The target is a DUF5666 domain-containing protein from Candidatus Kaiserbacteria.

Target sequence: MREIHIANNGLMLLRGATVVSNSFGVIRVSMKWGFADFTWQIHTAPGTKFFTSKGEKETVEDIAAGDTVTVTGMLTGNGEEPTIVAEFVSEK

Starting nanobody, numbered sequentially along the chain rather than by an antibody scheme: QVQLQESGGGLVQAGGSLRLSCAASGYSGILSNMGWYRQAPGKEREFVAAINFLGFTIYADSVKGRFTISRDNAKNTVYLQMNSLKPEDTAVYYCAANKTPNSDKTYWGQGTQVTVSS

This is the structural model for those sequences.
């Protein structure tokens, strides 16, 4: 299921985003927002946790282009490629 | 019901500029997504640009660097600044909007003609 949640403090949930690229832990995803697909930069931090679709721990290196992910984190910018500093990245 | 009205279309020479506007009415909230599509004669409608209420933008590759989308959230109005216009930009430009980020319902305007002469 595709879902976007935005909290008042800037905490975001992107459910069902498609990974476009993963360049050394800077992950770009495409996510439908209404009629358009927006691109998001997902920045990882030392505390960022990664999980498989079965909830097993994995690493940033396991996230590949074409994967469907759920991202939870804080929005830190706007414009063409806004950035989320990720707290969690879960595969499907 | 959300109603969208485009304005600012017209005839312009290649290399020129136009600014399109689209005002929404019939909705008391802030439209989560607004944007533009265009349709040239004999072609399918194609995406041009979109902007959400947080100010995030996305552009079709064919217009990137030449077109700038912006919005006024308080007025539920979206703008398209079109610079360095080319004959291939000739089309009817349609405003589009969604109420919420998760909505599958897209509202459409009536369209405004943009004609770029060589």
């Amino acid at each position: 299921m595709r879902e976007i949640h935005i909290a008042n403090n800037g905490l975001m949930l992107l459910r069902g985003a498609t990974v476009v690229s993963n360049s050394f832990g800077v992950i770009r995803v495409s996510m439908k927002w209404g009629f358009a697909d927006f691109t998001w930069q997902i920045h990882t931090a030392p505390g960022t946790k990664f999980f498989t679709s079965k909830g097993e721990k994995e690493t940033v290196e396991d996230i590949a282009a074409g994967d469907t992910v759920t991202v939870t984190g804080m929005l830190t910018g706007n414009g063409e490629e806004p950035t989320i500093v990720a707290e969690f990245v879960s595969e499907k | 019901q959300v109603q969208l009205q485009e304005s600012g279309g017209g005839l312009v020479q290649a290399g020129g500029s136009l600014r399109l506007s689209c005002a929404a009415s019939g909705y008391s909230g802030i439209l989560s997504n607004m944007g533009w599509y265009r349709q040239a004669p004999g072609k399918e409608r194609e995406f041009v640009a979109a902007i959400n209420f947080l100010g995030f933008t996305i552009y079709a590759d064919s217009v990137k660097g030449r077109f700038t989308i912006s919005r006024d959230n308080a007025k539920n109005t979206v703008y398209l600044q079109m610079n360095s216009l080319k004959p291939e930009d000739t089309a009817v430009y349609y405003c589009a909007a969604n109420k919420t980020p998760n909505s599958d319902k897209t509202y459409w305007g009536q369209g405004t003609q943009v004609t770029v002469s060589s």

Every structure and binding outcome here is a prediction, with no measurement behind it.

In CDR1, the binder's Ser32 hydrogen-bonds to the target's Trp33, and Gly35 grazes the target's Phe35. In what direction, if any, would Ser32→Thr/Gly35→Arg move binding? Sharply downward, by prediction, and the start remains the working design. No reliable pose emerges. Arginine may be too large for the space beside Phe35, though neither swap is tested alone.

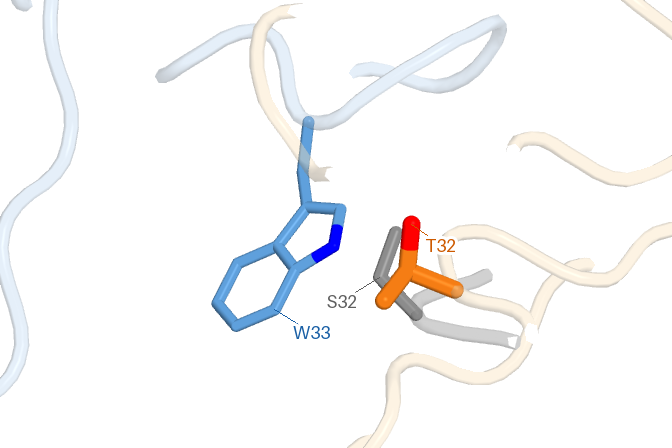
Ser32→Thr by the target's Trp33, overlaid on the earlier pose, with the old side chain gray, the new one orange and target residues blue. Throughout, dashed lines are the polar contacts of just the one model drawn; the text counts only contacts that most of the models share.

In CDR2, Gly55 brushes the target's Gly79, while Phe56 lies against its Phe38, Trp40, Leu75, Asn78 and Pro82. Does Gly55→Tyr/Phe56→Ser weaken the binder's hold? No, the predicted hold is firmer, and this becomes the working design. Tyr55 only skims Gly79 and Glu80. Ser56 still meets Phe38 and Pro82 and hydrogen-bonds to the backbone of Gly79 and Glu80, while the binder's Leu54 reaches Trp40. Removing the ring at position 56 may let CDR2 settle closer.

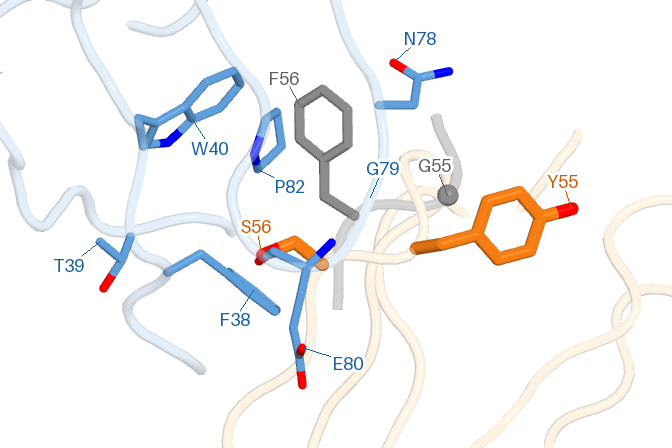
Gly55→Tyr/Phe56→Ser with the target's Phe38, Trp40, Gly79, Glu80 and Pro82.

The binder's Asn33 hydrogen-bonds to the backbone of the target's Trp33 and nestles among Trp33, Phe35 and Phe38; Ser56 bonds to the target's Gly79 and Glu80. Is Asn33→Val/Ser56→Leu a gain or a loss? A large predicted loss. Val33 keeps the aromatic neighbours and Leu56 touches Phe38, Trp40 and Pro82, but the hydrogen bonds at these positions vanish. Greasy contact apparently cannot replace them.

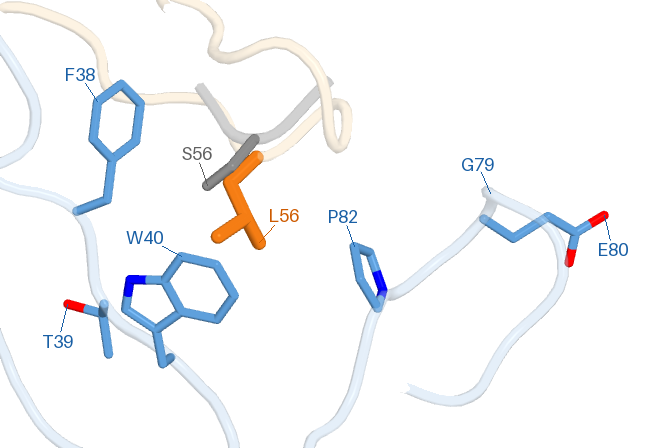
Ser56→Leu with the target's Phe38, Trp40, Gly79, Glu80 and Pro82.

Would Phe53→Tyr/Thr57→Ile help or hurt, given that Phe53 rests on the target's Ile6 and Trp33 and Thr57 hardly reaches its Phe38 and Glu80? It is predicted to help, and both swaps enter the working design. Tyr53 keeps only Trp33. Ile57 lies against Gly79 and Glu80, and backbone bonding to Gly79 shifts from binder positions 54 and 56 to 55 and 57. The binder's Tyr59 also meets Glu80, and its Asp104 forms a salt bridge with the target's Lys32. A better fit along the Gly79 loop may explain the gain.

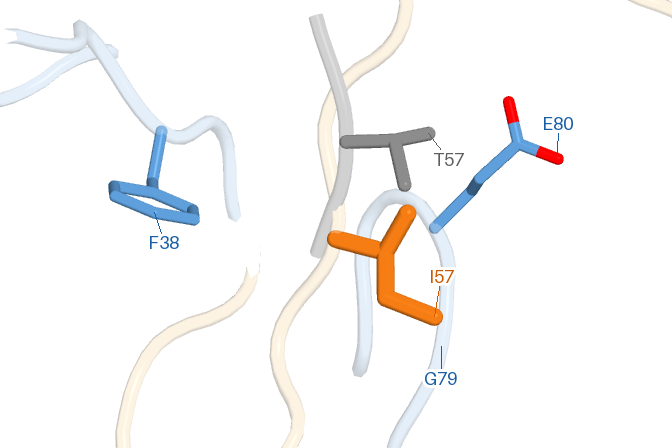
Thr57→Ile with the target's Phe38, Gly79 and Glu80.

The binder's Asn33 still bonds to the target's Trp33 backbone, and Gly35 sits just beside the target's Phe35. What does Asn33→Ile/Gly35→Arg do to the interaction? It loosens it greatly in the model, leaving no trustworthy pose. Isoleucine lacks asparagine's hydrogen-bonding amide, and arginine again puts bulk where there was no side chain. Either could be responsible.

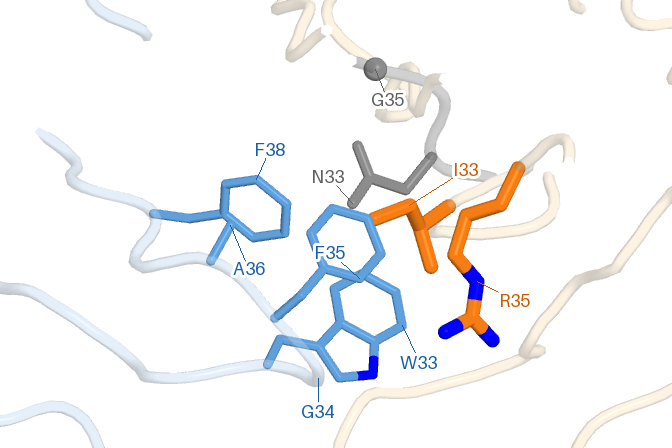
Asn33→Ile/Gly35→Arg with the target's Trp33, Phe35 and Phe38.

In CDR3, Asn98 touches the target's Gly34 and hydrogen-bonds to its Phe35 backbone, while Asn102 bonds to its Ile4 backbone. Which way would Asn98→Phe/Asn102→His move binding? Far downward, the prediction says, with no dependable pose. Small amides suit exposed backbone, and rings probably cannot reproduce that geometry.

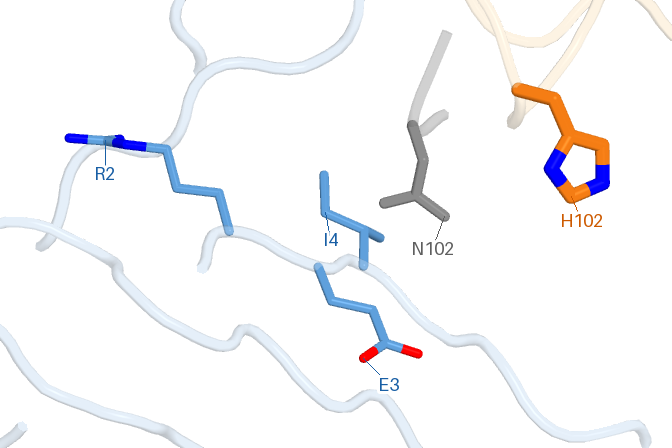
Asn102→His, overlaid on the earlier pose, with the target's Arg2, Glu3 and Ile4.

Does Tyr53→Phe/Ile58→Tyr reduce the hold, when Tyr53 leans on the target's Trp33 and Ile58 on its Phe38? Yes, the predicted hold is much reduced. Phe53 regains Ile6 and Tyr58 still meets Phe38, but binder residues 55 and 57 lose their backbone bonds to Gly79, which pairs with Leu54 instead. Since earlier working designs carried Phe53, the bulky Tyr58 is the likelier cause.

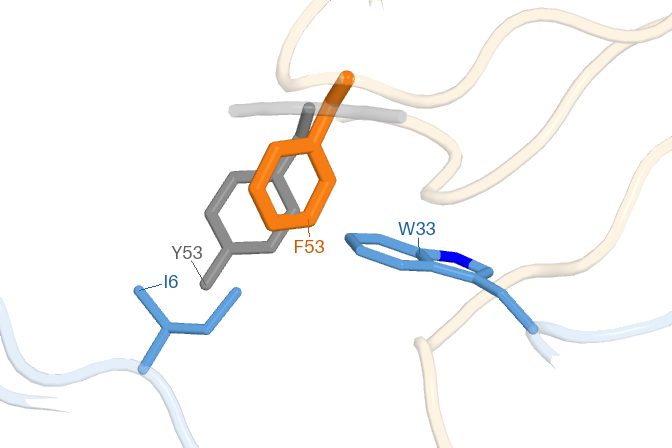
Tyr53→Phe with the target's Ile6 and Trp33.

The binder's Tyr59 contacts the target's Glu80, and Asn102 bonds to the backbone of the target's Ile4. Is Tyr59→Phe/Asn102→Ala a gain or a loss for binding? A heavy loss, as computed. Phe59 keeps Glu80, but Ala102 gives up Ile4 and bonds through its own backbone to Arg2. The salt bridge from Asp104 to the target's Lys32 also goes, so CDR3 may be less securely anchored.

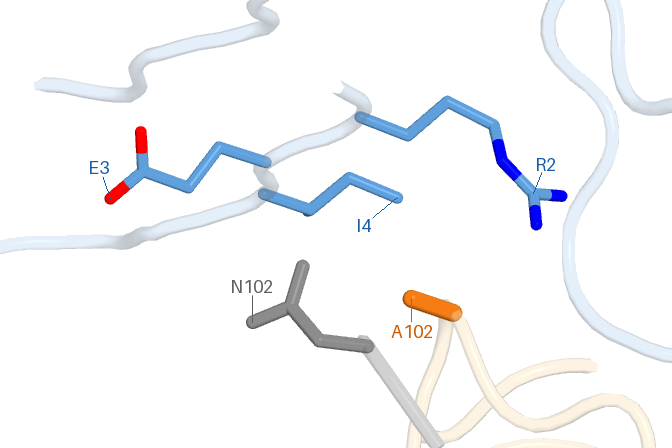
Asn102→Ala with the target's Arg2, Glu3 and Ile4.

Leu54 sits among the target's Ile6, Met12, Trp33 and Leu75, and Tyr55 pairs backbone to backbone with its Gly79. Would Leu54→Phe/Tyr55→Arg help or hurt? It is expected to hurt badly. Arg55 preserves the backbone bond, but Phe54 retains only Ile6 and Leu75, and the binder's Tyr53 leaves Trp33. A flat ring seems to fit this hydrophobic pocket less well than leucine.

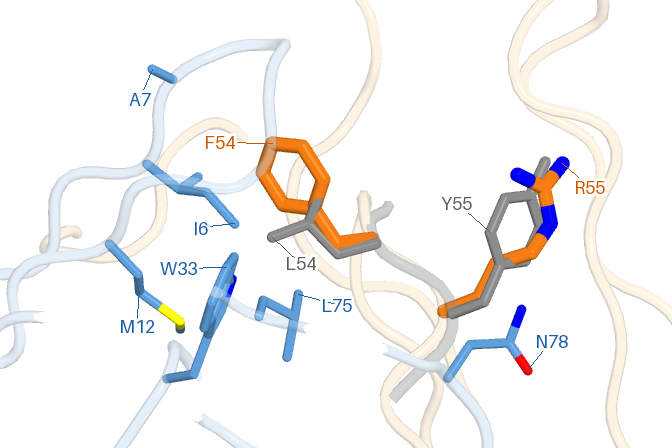
Leu54→Phe/Tyr55→Arg with the target's Ile6, Met12, Trp33 and Leu75.

The binder's Ala50 and Ala96 flank the target's Phe35, with Ala50 also touching Phe38. What does Ala50→Trp/Ala96→Leu do to the interaction? The modelled interaction loosens drastically, and no convincing pose is found. The alanines probably leave a hollow for the Phe35 ring, which larger side chains would fill.

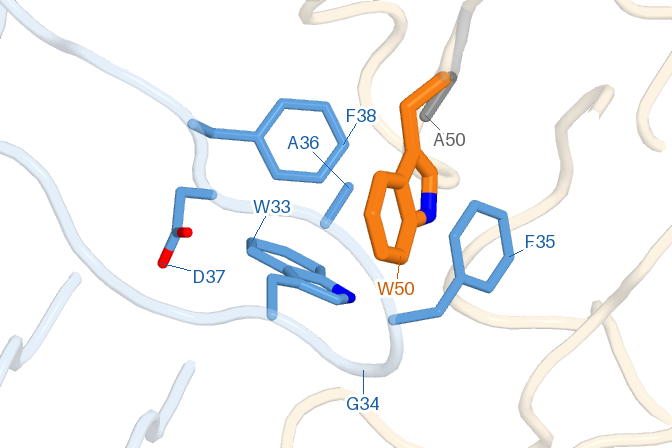
Ala50→Trp, overlaid on the earlier pose, with the target's Trp33, Phe35 and Phe38.

Ser32 hydrogen-bonds to the target's Trp33, and Leu54 occupies the pocket beside that ring. Where would Ser32→Tyr/Leu54→Tyr take binding? Steeply downward, by prediction. Without a credible pose the cause is uncertain, but tyrosine may crowd Trp33 from either position, and at 54 it would bring a hydroxyl into oily surroundings.

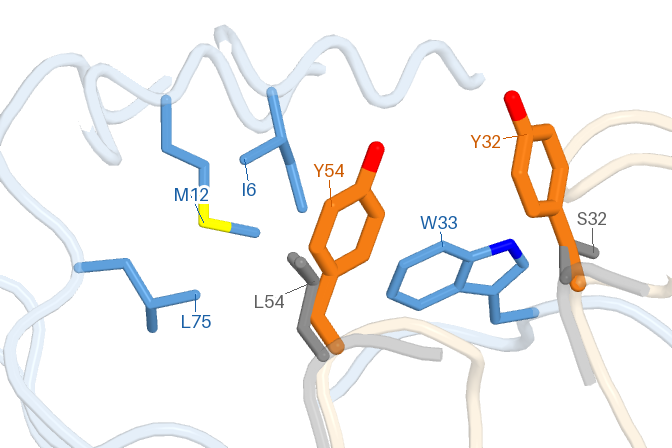
Ser32→Tyr/Leu54→Tyr with the target's Ile6, Met12, Trp33 and Leu75.

The binder's Ile58 rests against the target's Phe38, and Thr106 in CDR3 against its Phe35. Does Ile58→Thr/Thr106→Val lessen the hold? No, it is computed to strengthen it, and the working design takes both swaps. Thr58 keeps Phe38 and adds a hydrogen bond to the Asp37 backbone. Val106 stays on Phe35, which the binder's Asn98 now also lies against, though Ala50 loses Phe38. Plausibly each swap suits its neighbour: a hydroxyl gained beside backbone, a methyl gained beside a ring.

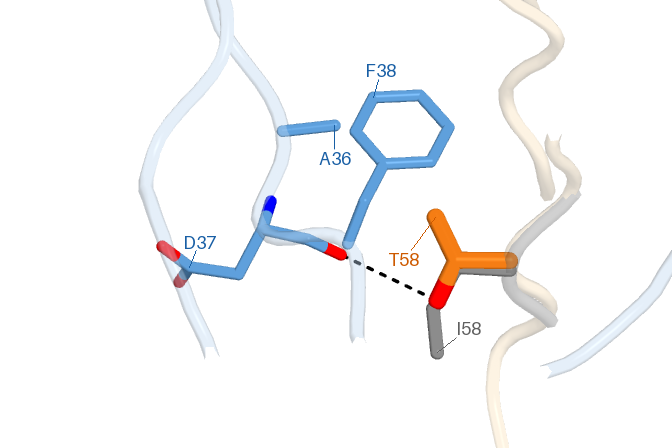
Ile58→Thr with the target's Ala36, Asp37 and Phe38.

Asn52 touches the target's Trp33 and Phe38, next to Leu54 in its pocket. Is Asn52→Leu/Leu54→Phe a gain or a loss? The model points to a major loss. Leu52 adds contact with Trp40, but Phe54 leaves the pocket and merely grazes Asn78. The binder's Asn33 and Tyr53 stop packing against Trp33, and its Pro101 loses Ile4. The added bulk appears to unseat the surrounding loops.

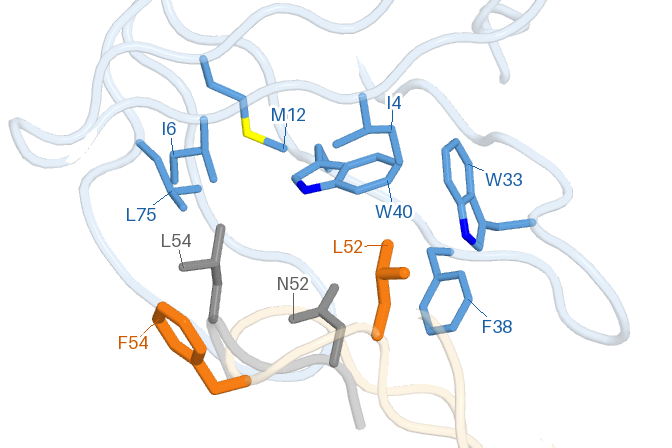
Asn52→Leu/Leu54→Phe with the target's Ile6, Met12, Trp33, Phe38, Trp40 and Leu75.

Would Ser32→Glu/Ala50→Thr help or hurt, with Ser32 bonded to the target's Trp33 and Ala50 against its Phe35? It is predicted to hurt severely, and no reliable pose results. Glutamate may be too long to mimic serine's bond, and even threonine may take up room that Phe35 needs.

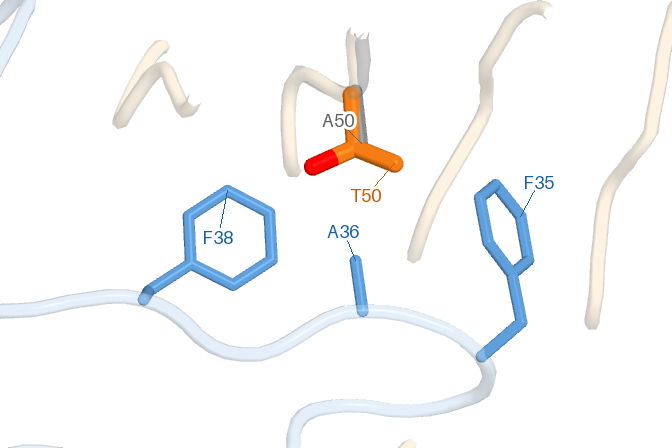
Ala50→Thr, overlaid on the earlier pose, with the target's Phe35, Ala36 and Phe38.

Starting from those same contacts, Ser32 with the target's Trp33 and Ala50 with its Phe35, what does Ser32→Gly/Ala50→His do? It greatly loosens the predicted interaction, again without a dependable pose. Glycine removes the hydroxyl, and histidine puts a ring where a methyl fitted. The pairing leaves open which matters more.

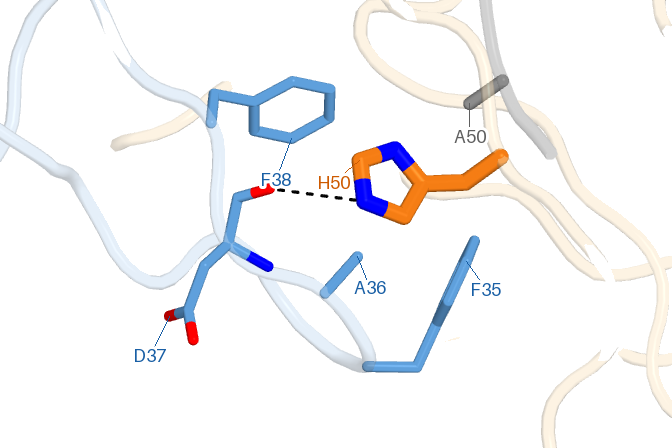
Ala50→His with the target's Phe35, Ala36, Asp37 and Phe38.

The binder's Tyr55 and Ile57 make backbone hydrogen bonds to the target's Gly79, and Ile57 also lies along Gly79 and Glu80. Which way would Tyr55→Gly/Ile57→Ala move binding? Downward in the prediction, though not drastically. Gly55 and Ala57 only brush the target, and their bonds to Gly79 disappear. The binder's Ser56 loses Phe38 and a hydrogen bond to Trp40, and Tyr59 loses Glu80. The larger side chains may hold this stretch in shape for backbone pairing.

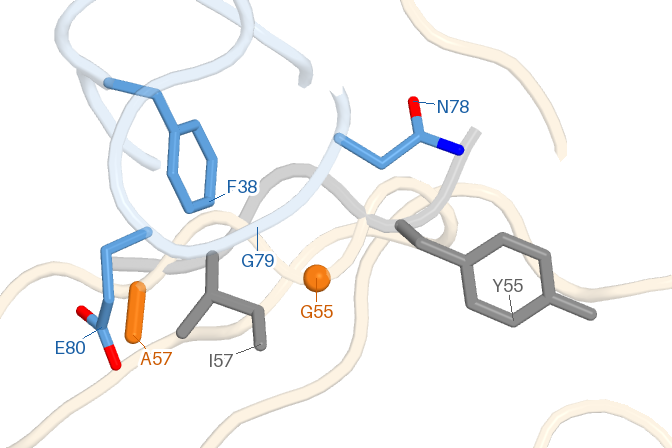
Tyr55→Gly/Ile57→Ala with the target's Phe38, Asn78, Gly79 and Glu80.

Asn52 lies against the target's Trp33 and Phe38, and Leu54 against its Ile6, Met12, Trp33 and Leu75. Does Asn52→Thr/Leu54→Asp reduce the hold? Yes, the expected hold falls sharply, and no trustworthy pose remains. Burying aspartate's charge in a hydrophobic pocket is probably costly, although Thr52 may contribute.

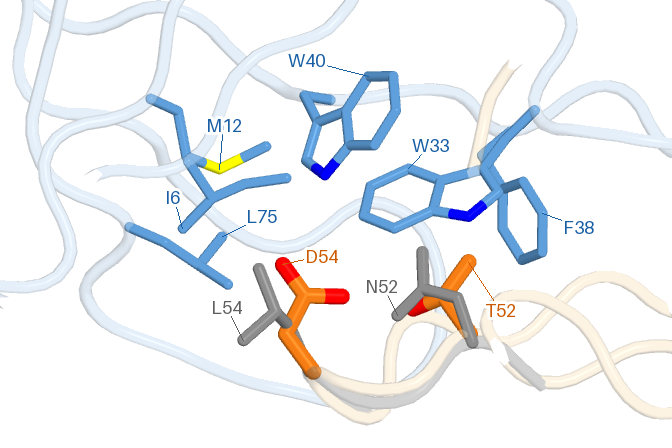
Asn52→Thr/Leu54→Asp, overlaid on the earlier pose, with the target's Ile6, Met12, Trp33, Phe38 and Leu75.

The best design carries Phe53→Tyr/Gly55→Tyr/Phe56→Ser/Thr57→Ile/Ile58→Thr/Thr106→Val. It is predicted to bind far better than the start, with a confidently modelled interface.

Final sequence: QVQLQESGGGLVQAGGSLRLSCAASGYSGILSNMGWYRQAPGKEREFVAAINYLYSITYADSVKGRFTISRDNAKNTVYLQMNSLKPEDTAVYYCAANKTPNSDKVYWGQGTQVTVSS

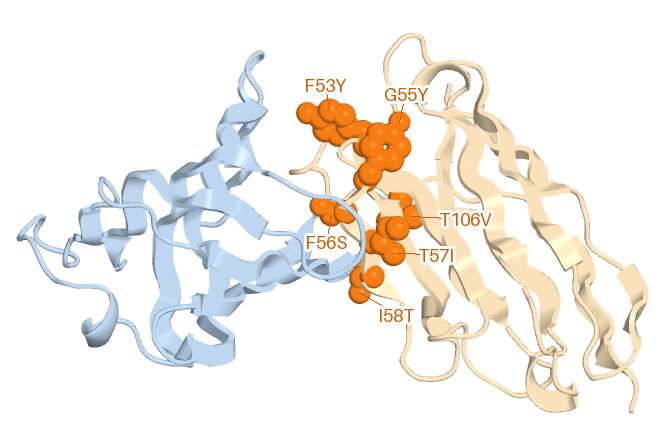
The final complex, with the target pale blue, the binder pale orange and side chains that differ from the start as orange spheres.

Because swaps came in pairs, advice on any single position is an inference. The predictions favor a binder that makes room for the target's Trp33, Phe35 and Phe38. Around Trp33, that means small polar Ser32, Asn33 and Asn52, a ring at 53, and Leu54 in the pocket shared with Ile6, Met12 and Leu75. Around Phe35, it means tiny Gly35, Ala50 and Ala96, alongside the framework's Tyr37 and Phe47 and a compact nonpolar Val106.

They also favor hydrogen bonds to the target's backbone: from Asn33 to Trp33, Thr58 to Asp37, Asn98 to Phe35, Pro101 to Gly34 and Asn102 to Ile4. The binder's Tyr55 and Ile57 pair with the target's Gly79, with a small Ser56 between them bonding to Trp40, and Asp104 supplies a salt bridge to Arg2.

The changes they disfavor are added bulk at binder positions 35, 50, 58 and 96, rings or negative charge at 54, replacing Ser32 or the interface asparagines, and trimming 55 and 57 together.